# Nanobody replacements against a Campylobacter coli acetyltransferase

The nanobody covers a surface made mostly of β-strands, where acidic side chains lie alongside aromatic ones and backbone groups are open to hydrogen bonding. This surface belongs to the target, UDP-4-amino-4,6-dideoxy-N-acetyl-beta-L-altrosamine N-acetyltransferase from Campylobacter coli. Nothing here is measured experimentally; structures and binding effects alike are computational predictions.

Target sequence: MIKLKNFTELNSQEIELIFKWRNHPDINQFMKTKYIDFEEHLRFLKKLHQDSSKKYFLVFQDEQIIGVIDFVNITTKSCEFGLYAKPNLKGVGQILMNEIIKYAFENLKVNHFTIYDEDKDFYHICLKQSDCKALPS

Starting nanobody: EVQLVESGGGVVQPGGSLRLSCAASGSIDSIKVMAWYRQAPGKQRELVALIKSSGSIESADSVKGRFTISRVNAKDTVYLQMNSLRPEDTALYYCYMAGIRGGRGGMYWGQGTLVTVSS

Predicted complex (target, then binder):
Amino acid sequence: MIKLKNFTELNSQEIELIFKWRNHPDINQFMKTKYIDFEEHLRFLKKLHQDSSKKYFLVFQDEQIIGVIDFVNITTKSCEFGLYAKPNLKGVGQILMNEIIKYAFENLKVNHFTIYDEDKDFYHICLKQSDCKALPS
Amino acid sequence: EVQLVESGGGVVQPGGSLRLSCAASGSIDSIKVMAWYRQAPGKQRELVALIKSSGSIESADSVKGRFTISRVNAKDTVYLQMNSLRPEDTALYYCYMAGIRGGRGGMYWGQGTLVTVSS
């Protein structure tokens, strides 16, 4: 069972967990600012309450935290999405991607979603959520 | 922060030509797909043509031989040359791009440009 928990609803333990993940080498290598301090982290979380252009979720599978999905620069016509797994956890990328697709269609009401496998130069444009189930392995 | 700006729509007689253009107003690190879609009143949005970063092109059967998609390699710009226009080509034409920006996947739609083909 997959559950999404908005970053605006995290408890103190979850806030510390994602802070450590944010600064973890497997994750921070993709960030504009490599390291942040805890005060910066708290300011970011506080700003999310008032910023409708961003959505960040902690992802649970069977009560176990497996990663984060996010959407930024959300407009009526556009969005950008990201994901990362819990450090050292393997094999959850497709689960996280499926949750991105689900949220995009159901909550952001997108009309299309493009799936791209960079390693295989593969493109699939889904016209509806059910079309996205044919992802390459 | 990325916006797609379409231009080139208008009113034209059957058999006429139009050239649509679309440019991104922000920087996309790696564009994977550029496309044109269209939506006529009461119909679903449909693919007209797309061009992949590889150079591969796909077009709807209804426009093959009449519409040509192209891109400018040095710019985030895509074109649709529309020839031998018919009344059934009347629609709102949308630019679409998908790519990578700041380590994230991005999907971007334009506002649409209206093409009306009428006698």
């Amino acid at each position: 069972m997959i559950k999404l928990k908005n970053f605006t609803e995290l408890n103190s333990q979850e806030i510390e967990l994602i802070f450590k993940w944010r600064n973890h080498p497997d994750i921070n290598q993709f960030m504009k600012t490599k390291y942040i301090d805890f005060e910066e982290h708290l300011r970011f979380l506080k700003k999310l309450h008032q910023d409708s252009s961003k959505k960040y979720f902690l992802v649970f599978q069977d009560e176990q935290i497996i990663g984060v999905i996010d959407f930024v620069n959300i407009t009526t016509k556009s969005c950008e999405f990201g994901l990362y797994a819990k450090p050292n956890l393997k094999g959850v990328g497709q689960i996280l991607m499926n949750e991105i697709i689900k949220y995009a269609f159901e909550n952001l009401k997108v009309n299309h979603f493009t799936i791209y496998d960079e390693d295989k130069d593969f493109y699939h444009i889904c016209l509806k959520q059910s079309d996205c189930k044919a992802l390459p392995s | 922060e990325v916006q797609l700006v379409e231009s080139g729509g208008g009113v034209v007689q059957p058999g006429g030509s139009l050239r649509l253009s679309c440019a991104a107003s922000g920087s996309i690190d790696s564009i994977k797909v550029m496309a044109w879609y269209r939506q006529a009143p009461g119909k679903q949005r449909e693919l007209v043509a797309l061009i992949k970063s590889s150079g591969s092109i796909e077009s709807a059967d209804s426009v093959k031989g009449r519409f040509t998609i192209s891109r400018v390699n040095a710019k985030d710009t895509v074109y649709l040359q529309m020839n031998s226009l018919r009344p059934e080509d009347t629609a709102l034409y949308y630019c679409y791009m998908a790519g990578i920006r700041g380590g994230r996947g991005g999907m971007y739609w334009g506002q649409g440009t209206l093409v009306t083909v009428s006698s």

Numbering is sequential along each chain and follows no antibody scheme. Every replacement is in the binder and is made on the parent sequence, the best design so far.

## Variant 1: S53V, G102D, G105M

Ser53 in CDR2 hydrogen-bonds to target Tyr123. In CDR3, Gly102 has no steady partner, and Gly105 pairs its backbone with that of target Phe81. With these replacements, the modelled interaction gets stronger.

Met105 keeps the backbone bond and lies against target Phe81 and Tyr116. Val53 rests on target Tyr123, while Asp102 grazes target Phe30. Methionine filling space between aromatic rings is a plausible source of the gain, though it is not tested alone. All three replacements enter the parent sequence.

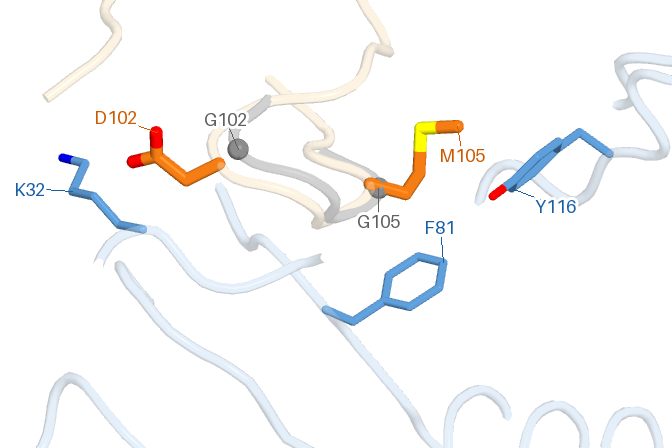
G105M and G102D near target Lys32, Phe81 and Tyr116, with old side chains in gray, new ones in orange and target residues in blue. The close-ups each come from a single predicted structure, whose polar contacts are dashed; the description keeps to bonds found in a majority of the models.

## Variant 2: R104A

Arg104 in CDR3 forms a salt bridge with target Asp70, hydrogen-bonds to target Tyr56, and lies against target Val72, Glu80 and Phe81. Alanine is strongly disfavored by the calculation.

No reliable binding pose emerges. A methyl group probably cannot stand in for either the polar contacts or the packing.

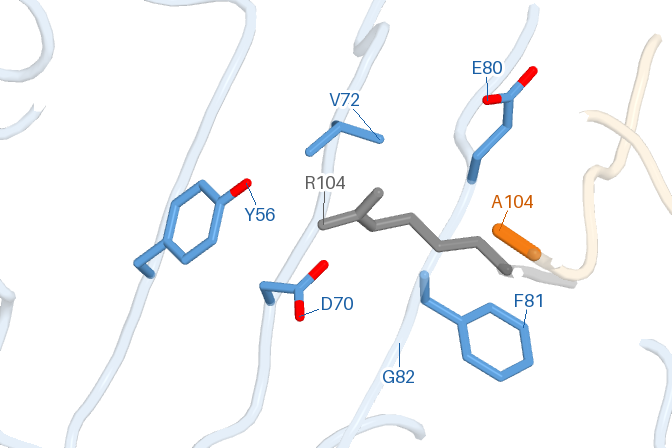
R104A among target Tyr56, Asp70, Val72, Glu80 and Phe81.

## Variant 3: K32R, V33I, I100W, M107G

In CDR1, binder Lys32 pairs with target Glu118 and leans on target Tyr123, while Val33 just reaches target Thr114. In CDR3, Ile100 has no steady contact. Met107 shares a backbone bond with target Cys79 and contacts target Phe81, Phe113 and Thr114. The set is predicted to strengthen binding and is carried forward.

Arg32 gives up the salt bridge but hydrogen-bonds to target Tyr123. Ile33 meets target Tyr123 and Ile125, and Trp100 covers target Tyr116 and Glu118. Gly107 loses the methionine's contacts and bonds through its backbone to target His112. The added packing may outweigh that loss, but the individual contributions are unresolved.

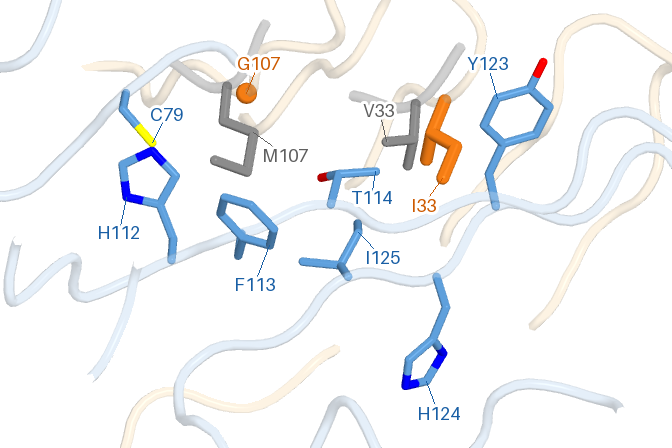
M107G and V33I with target Cys79, His112, Thr114, Tyr123 and Ile125.

## Variant 4: R32A, A98K, R101E

Binder Arg32 bonds to target Tyr123. In CDR3, Ala98 sits against target Thr114 and Arg101 forms a salt bridge with target Glu80. The modelled interaction gets much weaker.

The calculation finds no dependable pose. Glu101 may repel target Glu80, and lysine may crowd the space that alanine occupies.

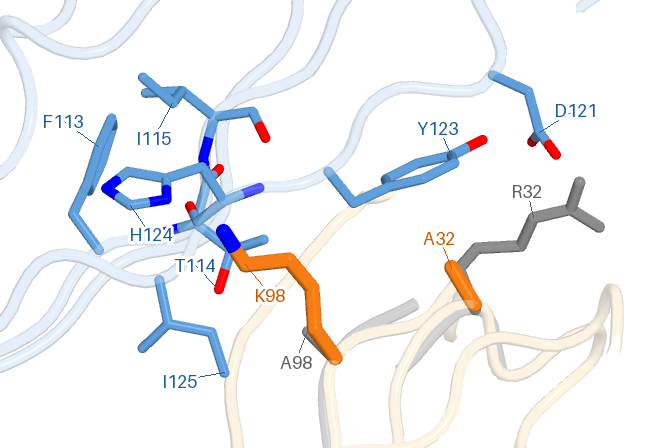
R32A and A98K, laid onto the parent's pose, near target Thr114, Asp121 and Tyr123.

## Variant 5: D102G, G107F, Y108W

Within CDR3, Asp102 touches target Lys32, Gly107 bonds to target His112, and Tyr108 hydrogen-bonds to target Glu80. This variant is predicted to weaken binding.

Phe107 regains the backbone bond to target Cys79 and contacts target Phe81 and His112 through Thr114. Trp108 lies on target Ser78 and Glu80 without the hydrogen bond, and Met105 leaves target Thr114. The extra aromatic packing apparently fails to repay these losses.

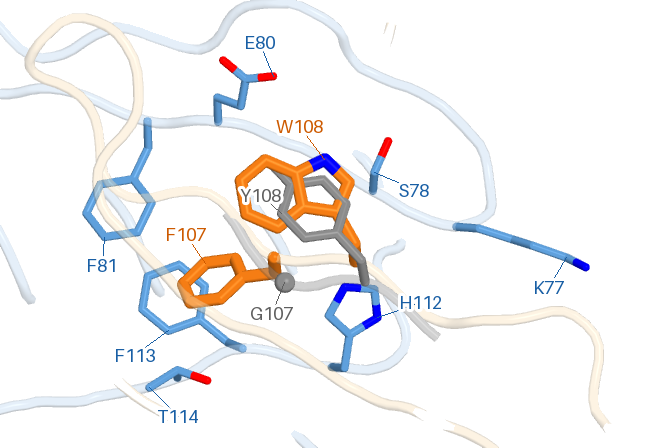
G107F and Y108W beside target Ser78, Glu80, Phe81 and His112.

## Variant 6: K52H, S54T, Y96F

In CDR2, Lys52 brushes target Asp121 and Tyr123, and Ser54 just reaches the same aspartate. Tyr96 in CDR3 hydrogen-bonds to target Thr114 and contacts target His112 and Ile125. The calculation strongly disfavors the combination.

The pose is uncertain. Phenylalanine lacks the hydroxyl that tyrosine offers for hydrogen bonding, which may matter, but the CDR2 replacements could also be responsible.

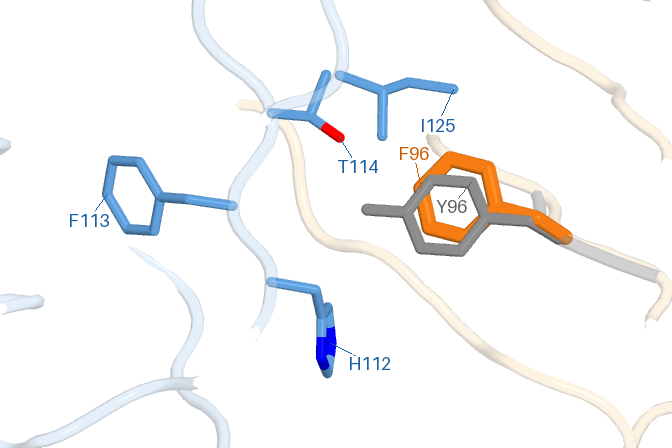
Y96F, laid onto the parent's pose, with target His112, Thr114 and Ile125.

## Variant 7: R32S, Y96E, G103R, G107K

Binder Arg32, Tyr96 and Gly107 bond to target Tyr123, Thr114 and His112, respectively, and Gly103 in CDR3 skims target Phe30. Predicted binding weakens sharply.

No convincing complex forms in the model. Losing the tyrosine ring and bringing new charges against a partly nonpolar surface are both possible causes.

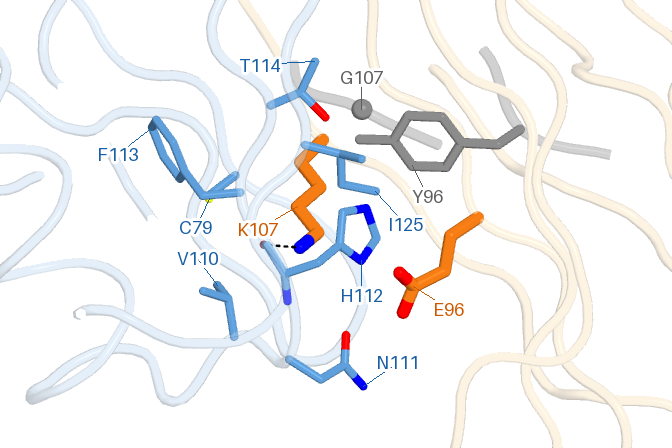
G107K and Y96E near target Cys79, His112, Thr114 and Ile125.

## Variant 8: R32Y, M105F, Y108H

Binder Arg32 bonds to target Tyr123, and Tyr108 to target Glu80. Met105 nestles among target Phe81, Thr114, Tyr116 and Tyr123. Here the modelled interaction gets weaker.

Phe105 keeps the methionine's partners, and His108 still bonds to target Glu80. Tyr32 touches target Tyr123 without a hydrogen bond, while binder Gly107 and Trp109 lose their bonds to target His112. These polar losses may explain the decline.

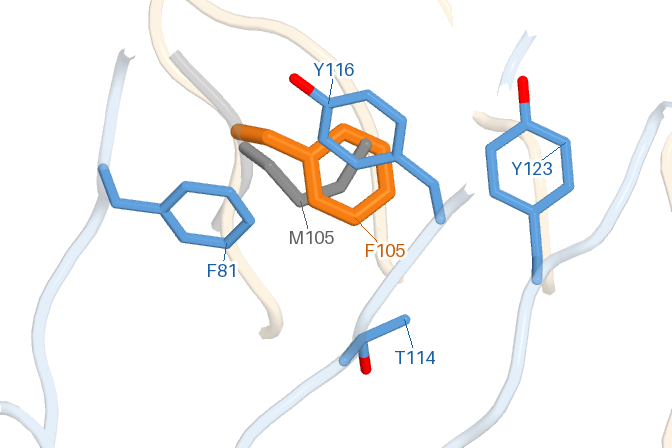
M105F among target Phe81, Thr114, Tyr116 and Tyr123.

## Variant 9: R32S, Y96I, G106N

Binder Arg32 engages target Tyr123, and Tyr96 engages target His112, Thr114 and Ile125. Gly106 in CDR3 lightly touches target Cys79 and Glu80. The replacements are heavily disfavored by the calculation.

The binder cannot be placed reliably. The shorter side chains at 32 and 96 may fall short of their partners, and asparagine may restrict the loop.

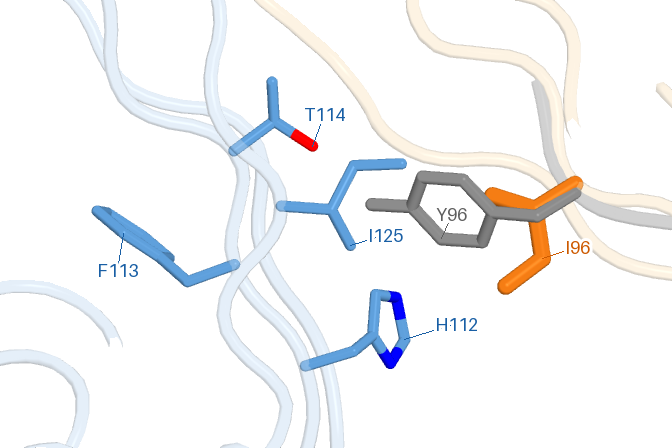
Y96I, laid onto the parent's pose, beside target His112, Thr114 and Ile125.

## Variant 10: S54H, G103W, R104L

Binder Ser54 and Gly103 graze target Asp121 and Phe30, respectively, while Arg104 bonds to target Tyr56 and Asp70. This set is predicted to weaken binding greatly.

The pose shifts. Trp103 reaches target Ile18, Arg22, His41 and Phe44, Leu104 packs around target Tyr56 and Asp70 without polar bonds, and His54 has no steady partner. Binder Arg32 loses its bond to target Tyr123, and Ala98 leaves target Thr114. The new packing seems to come at the expense of the established interface.

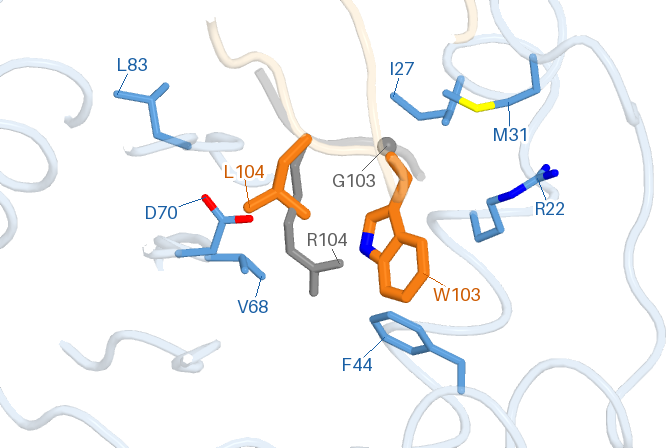
R104L and G103W, with the old binder laid onto the new pose, near target Arg22, Phe44, Val68, Asp70 and Leu83.

## Variant 11: A98V, R101L, R104N, G107P

Binder Ala98 touches target Thr114, Arg101 and Arg104 pair with target Glu80 and Asp70, and Gly107 bonds to target His112. The modelled interaction becomes far weaker.

There is no trustworthy pose to inspect. Neither salt bridge can survive, and proline removes a backbone NH and may distort CDR3, but the causes cannot be separated here.

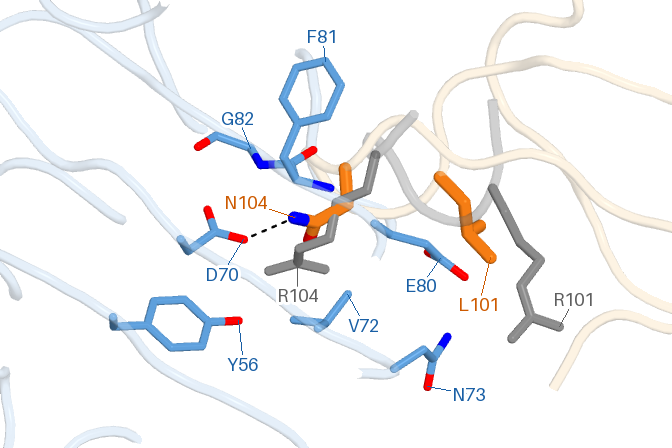
R104N and R101L with target Tyr56, Asp70, Val72 and Glu80.

## Variant 12: I33V, D102G, M105S

Binder Ile33 contacts target Tyr123 and Ile125, and Asp102 touches target Lys32. Met105 lies among target Phe81, Thr114, Tyr116 and Tyr123. A large loss of binding strength is predicted.

Val33 no longer reaches target Ile125, and Gly102 only brushes target Lys32. Ser105 keeps its backbone bond but loses target Thr114 and Tyr123, and Trp100 comes off target Tyr116. The smaller side chains probably leave this surface underfilled.

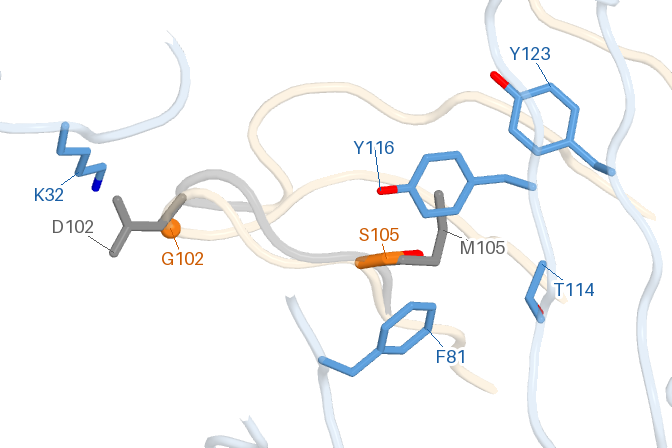
M105S and D102G near target Lys32, Phe81, Thr114, Tyr116 and Tyr123.

## Variant 13: A98E, W100L, M105D

Binder Ala98 rests on target Thr114, Trp100 on target Tyr116 and Glu118, and Met105 among the target's aromatic rings. The calculation disfavors this variant by a wide margin.

No pose is well supported. Carboxylates at 98 and 105 would probably be costly to bury, and leucine offers less surface than tryptophan.

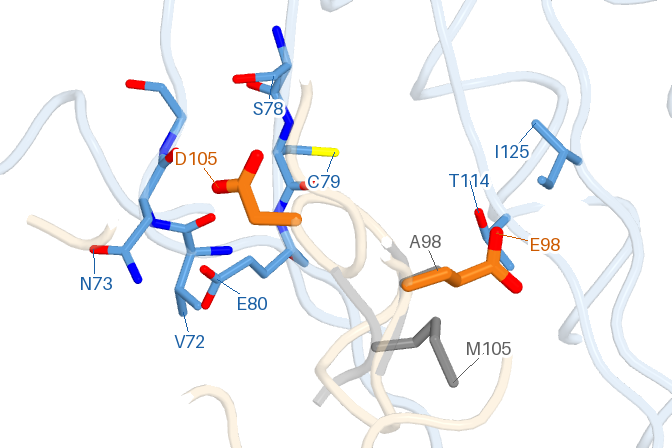
M105D and A98E, laid onto the parent's pose, with target Val72, Cys79, Glu80 and Thr114.

## Variant 14: I33V, A35G, D102Q, M105D

In CDR1, Ile33 contacts target Tyr123 and Ile125, and Ala35 grazes the latter. Asp102 touches target Lys32, and Met105 lies against target Phe81 and its neighbors. Modelled binding is much weaker.

The placement is unreliable. Aspartate at 105, shared with variant 13, again may suit the aromatic surroundings poorly, though neither variant isolates it.

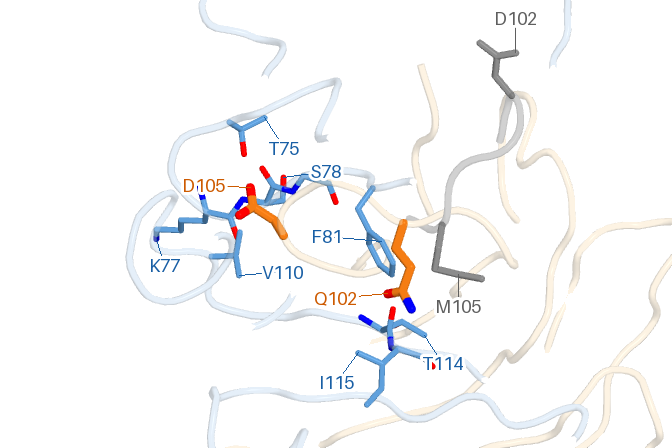
M105D and D102Q, laid onto the parent's pose, near target Lys77, Cys79, Phe81 and Thr114.

## Variant 15: R104N

Binder Arg104 bonds to target Tyr56 and Asp70 and lies against target Val72 and Phe81. With asparagine, the modelled interaction is essentially unchanged, and the parent sequence keeps arginine.

Asn104 hydrogen-bonds to target Asp70 and contacts target Val72, Glu80 and Phe81. Taken with the alanine result, this suggests that a polar contact plus packing matters more than positive charge. It also implies that the loss in variant 11 involves its other replacements.

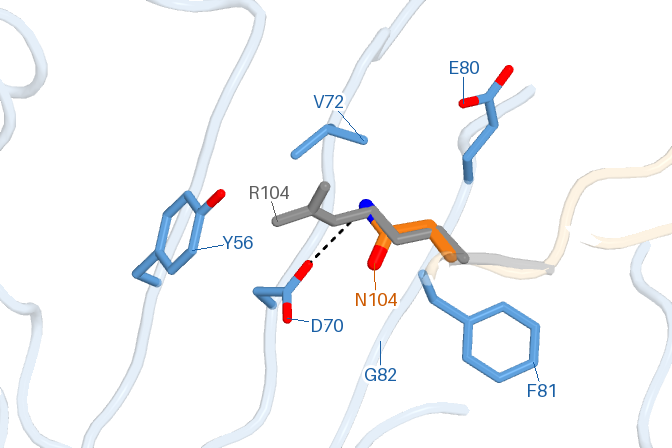
R104N among target Tyr56, Asp70, Val72, Glu80 and Phe81.

## Variant 16: W100I, D102G, M105G

These replacements restore the starting residues. In the parent sequence, Trp100 and Met105 both contact target Tyr116, and Asp102 touches target Lys32. The reversal is predicted to weaken binding severely.

The model settles on no clear pose. Packing from 100 and 105 may be especially important now that binder position 107 is glycine.

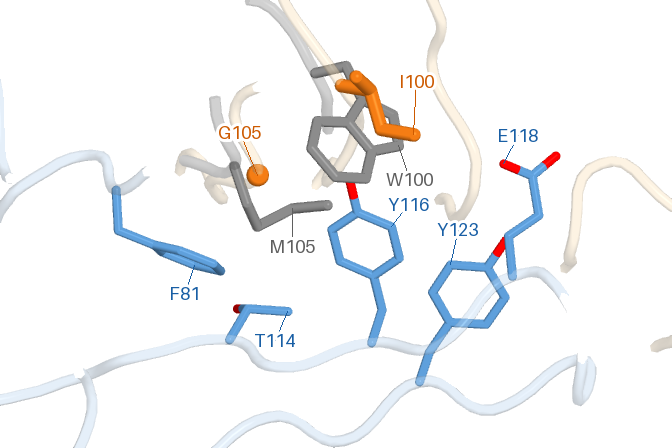
M105G and W100I with target Phe81, Tyr116, Glu118 and Tyr123.

## Variant 17: Y96F, W100V, R101K

Binder Tyr96 bonds to target Thr114, Trp100 covers target Tyr116 and Glu118, and Arg101 pairs with target Glu80. Together the replacements are strongly disfavored by the calculation.

Phe96 contacts target Thr114 and Ile125 without a hydrogen bond, Val100 has no steady partner, and Lys101 scarcely reaches target Glu80. Even the conservative replacements shed interactions, and the losses probably add up.

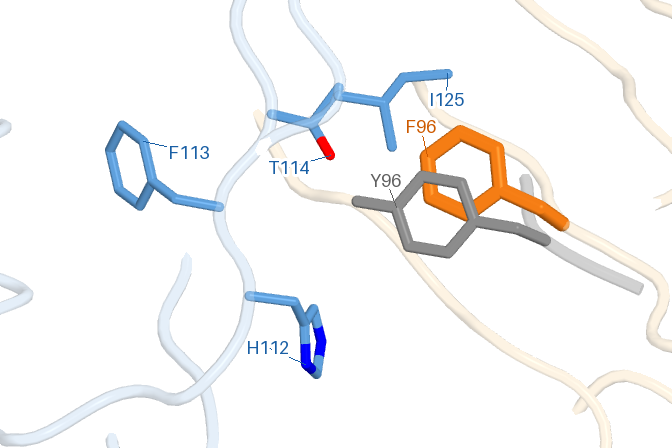
Y96F beside target His112, Thr114 and Ile125.

## Variant 18: K52R

Lys52 in CDR2 makes only glancing contact with target Asp121 and Tyr123. Arginine is favored by the calculation and joins the parent sequence.

Arg52 lies against target Phe122 and hydrogen-bonds to the backbone of target Tyr123. Since the charge is unchanged, the gain likely comes from the longer reach and flat, hydrogen-bonding guanidinium group.

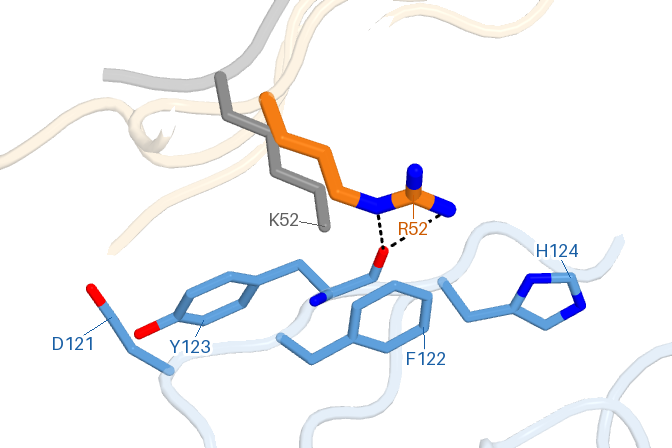
K52R with target Asp121, Phe122, Tyr123 and His124.

## The final design and what the target favors

Variant 18 is the best design overall, with predicted binding far stronger than at the start. It carries K32R, V33I, K52R, S53V, I100W, G102D, G105M and M107G.

Final sequence: EVQLVESGGGVVQPGGSLRLSCAASGSIDSIRIMAWYRQAPGKQRELVALIRVSGSIESADSVKGRFTISRVNAKDTVYLQMNSLRPEDTALYYCYMAGWRDGRMGGYWGQGTLVTVSS

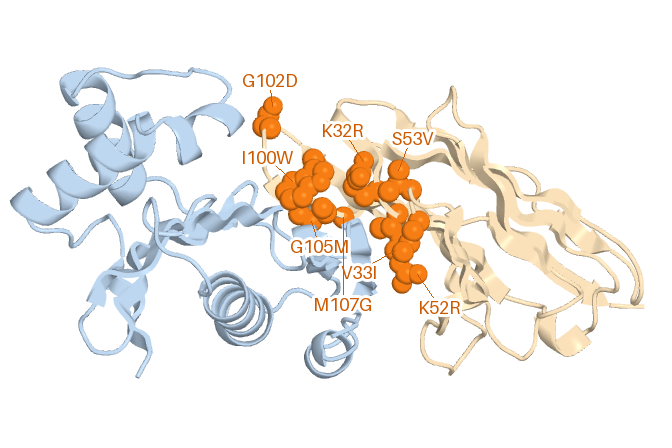
The final complex, with the target in pale blue, the binder in pale orange and side chains that differ from the start as orange spheres.

The predictions favor substantial nonpolar side chains over the target's Phe81, Tyr116, Tyr123 and Ile125. Binder Met105, Trp100 and Ile33 supply these, with Met105 also pairing with the target backbone. Nearby, the favored binder has Tyr96 bonding to target Thr114, and Arg32 and Arg52 engaging the target strand from Asp121 to Tyr123.

The target's acidic residues are best matched, in these calculations, by polar partners: binder Arg101 and Tyr108 for target Glu80, and arginine or asparagine at binder position 104 for target Asp70. Binder positions 98 and 107 stay small in the best design.

The predictions disfavor alanine at binder position 104. They also disfavor combinations that shrink 100 or 105, replace Tyr96 or Arg101, or put charge at 98 or 105. Only positions 52 and 104 are tested alone, so the other preferences remain inferences from grouped replacements.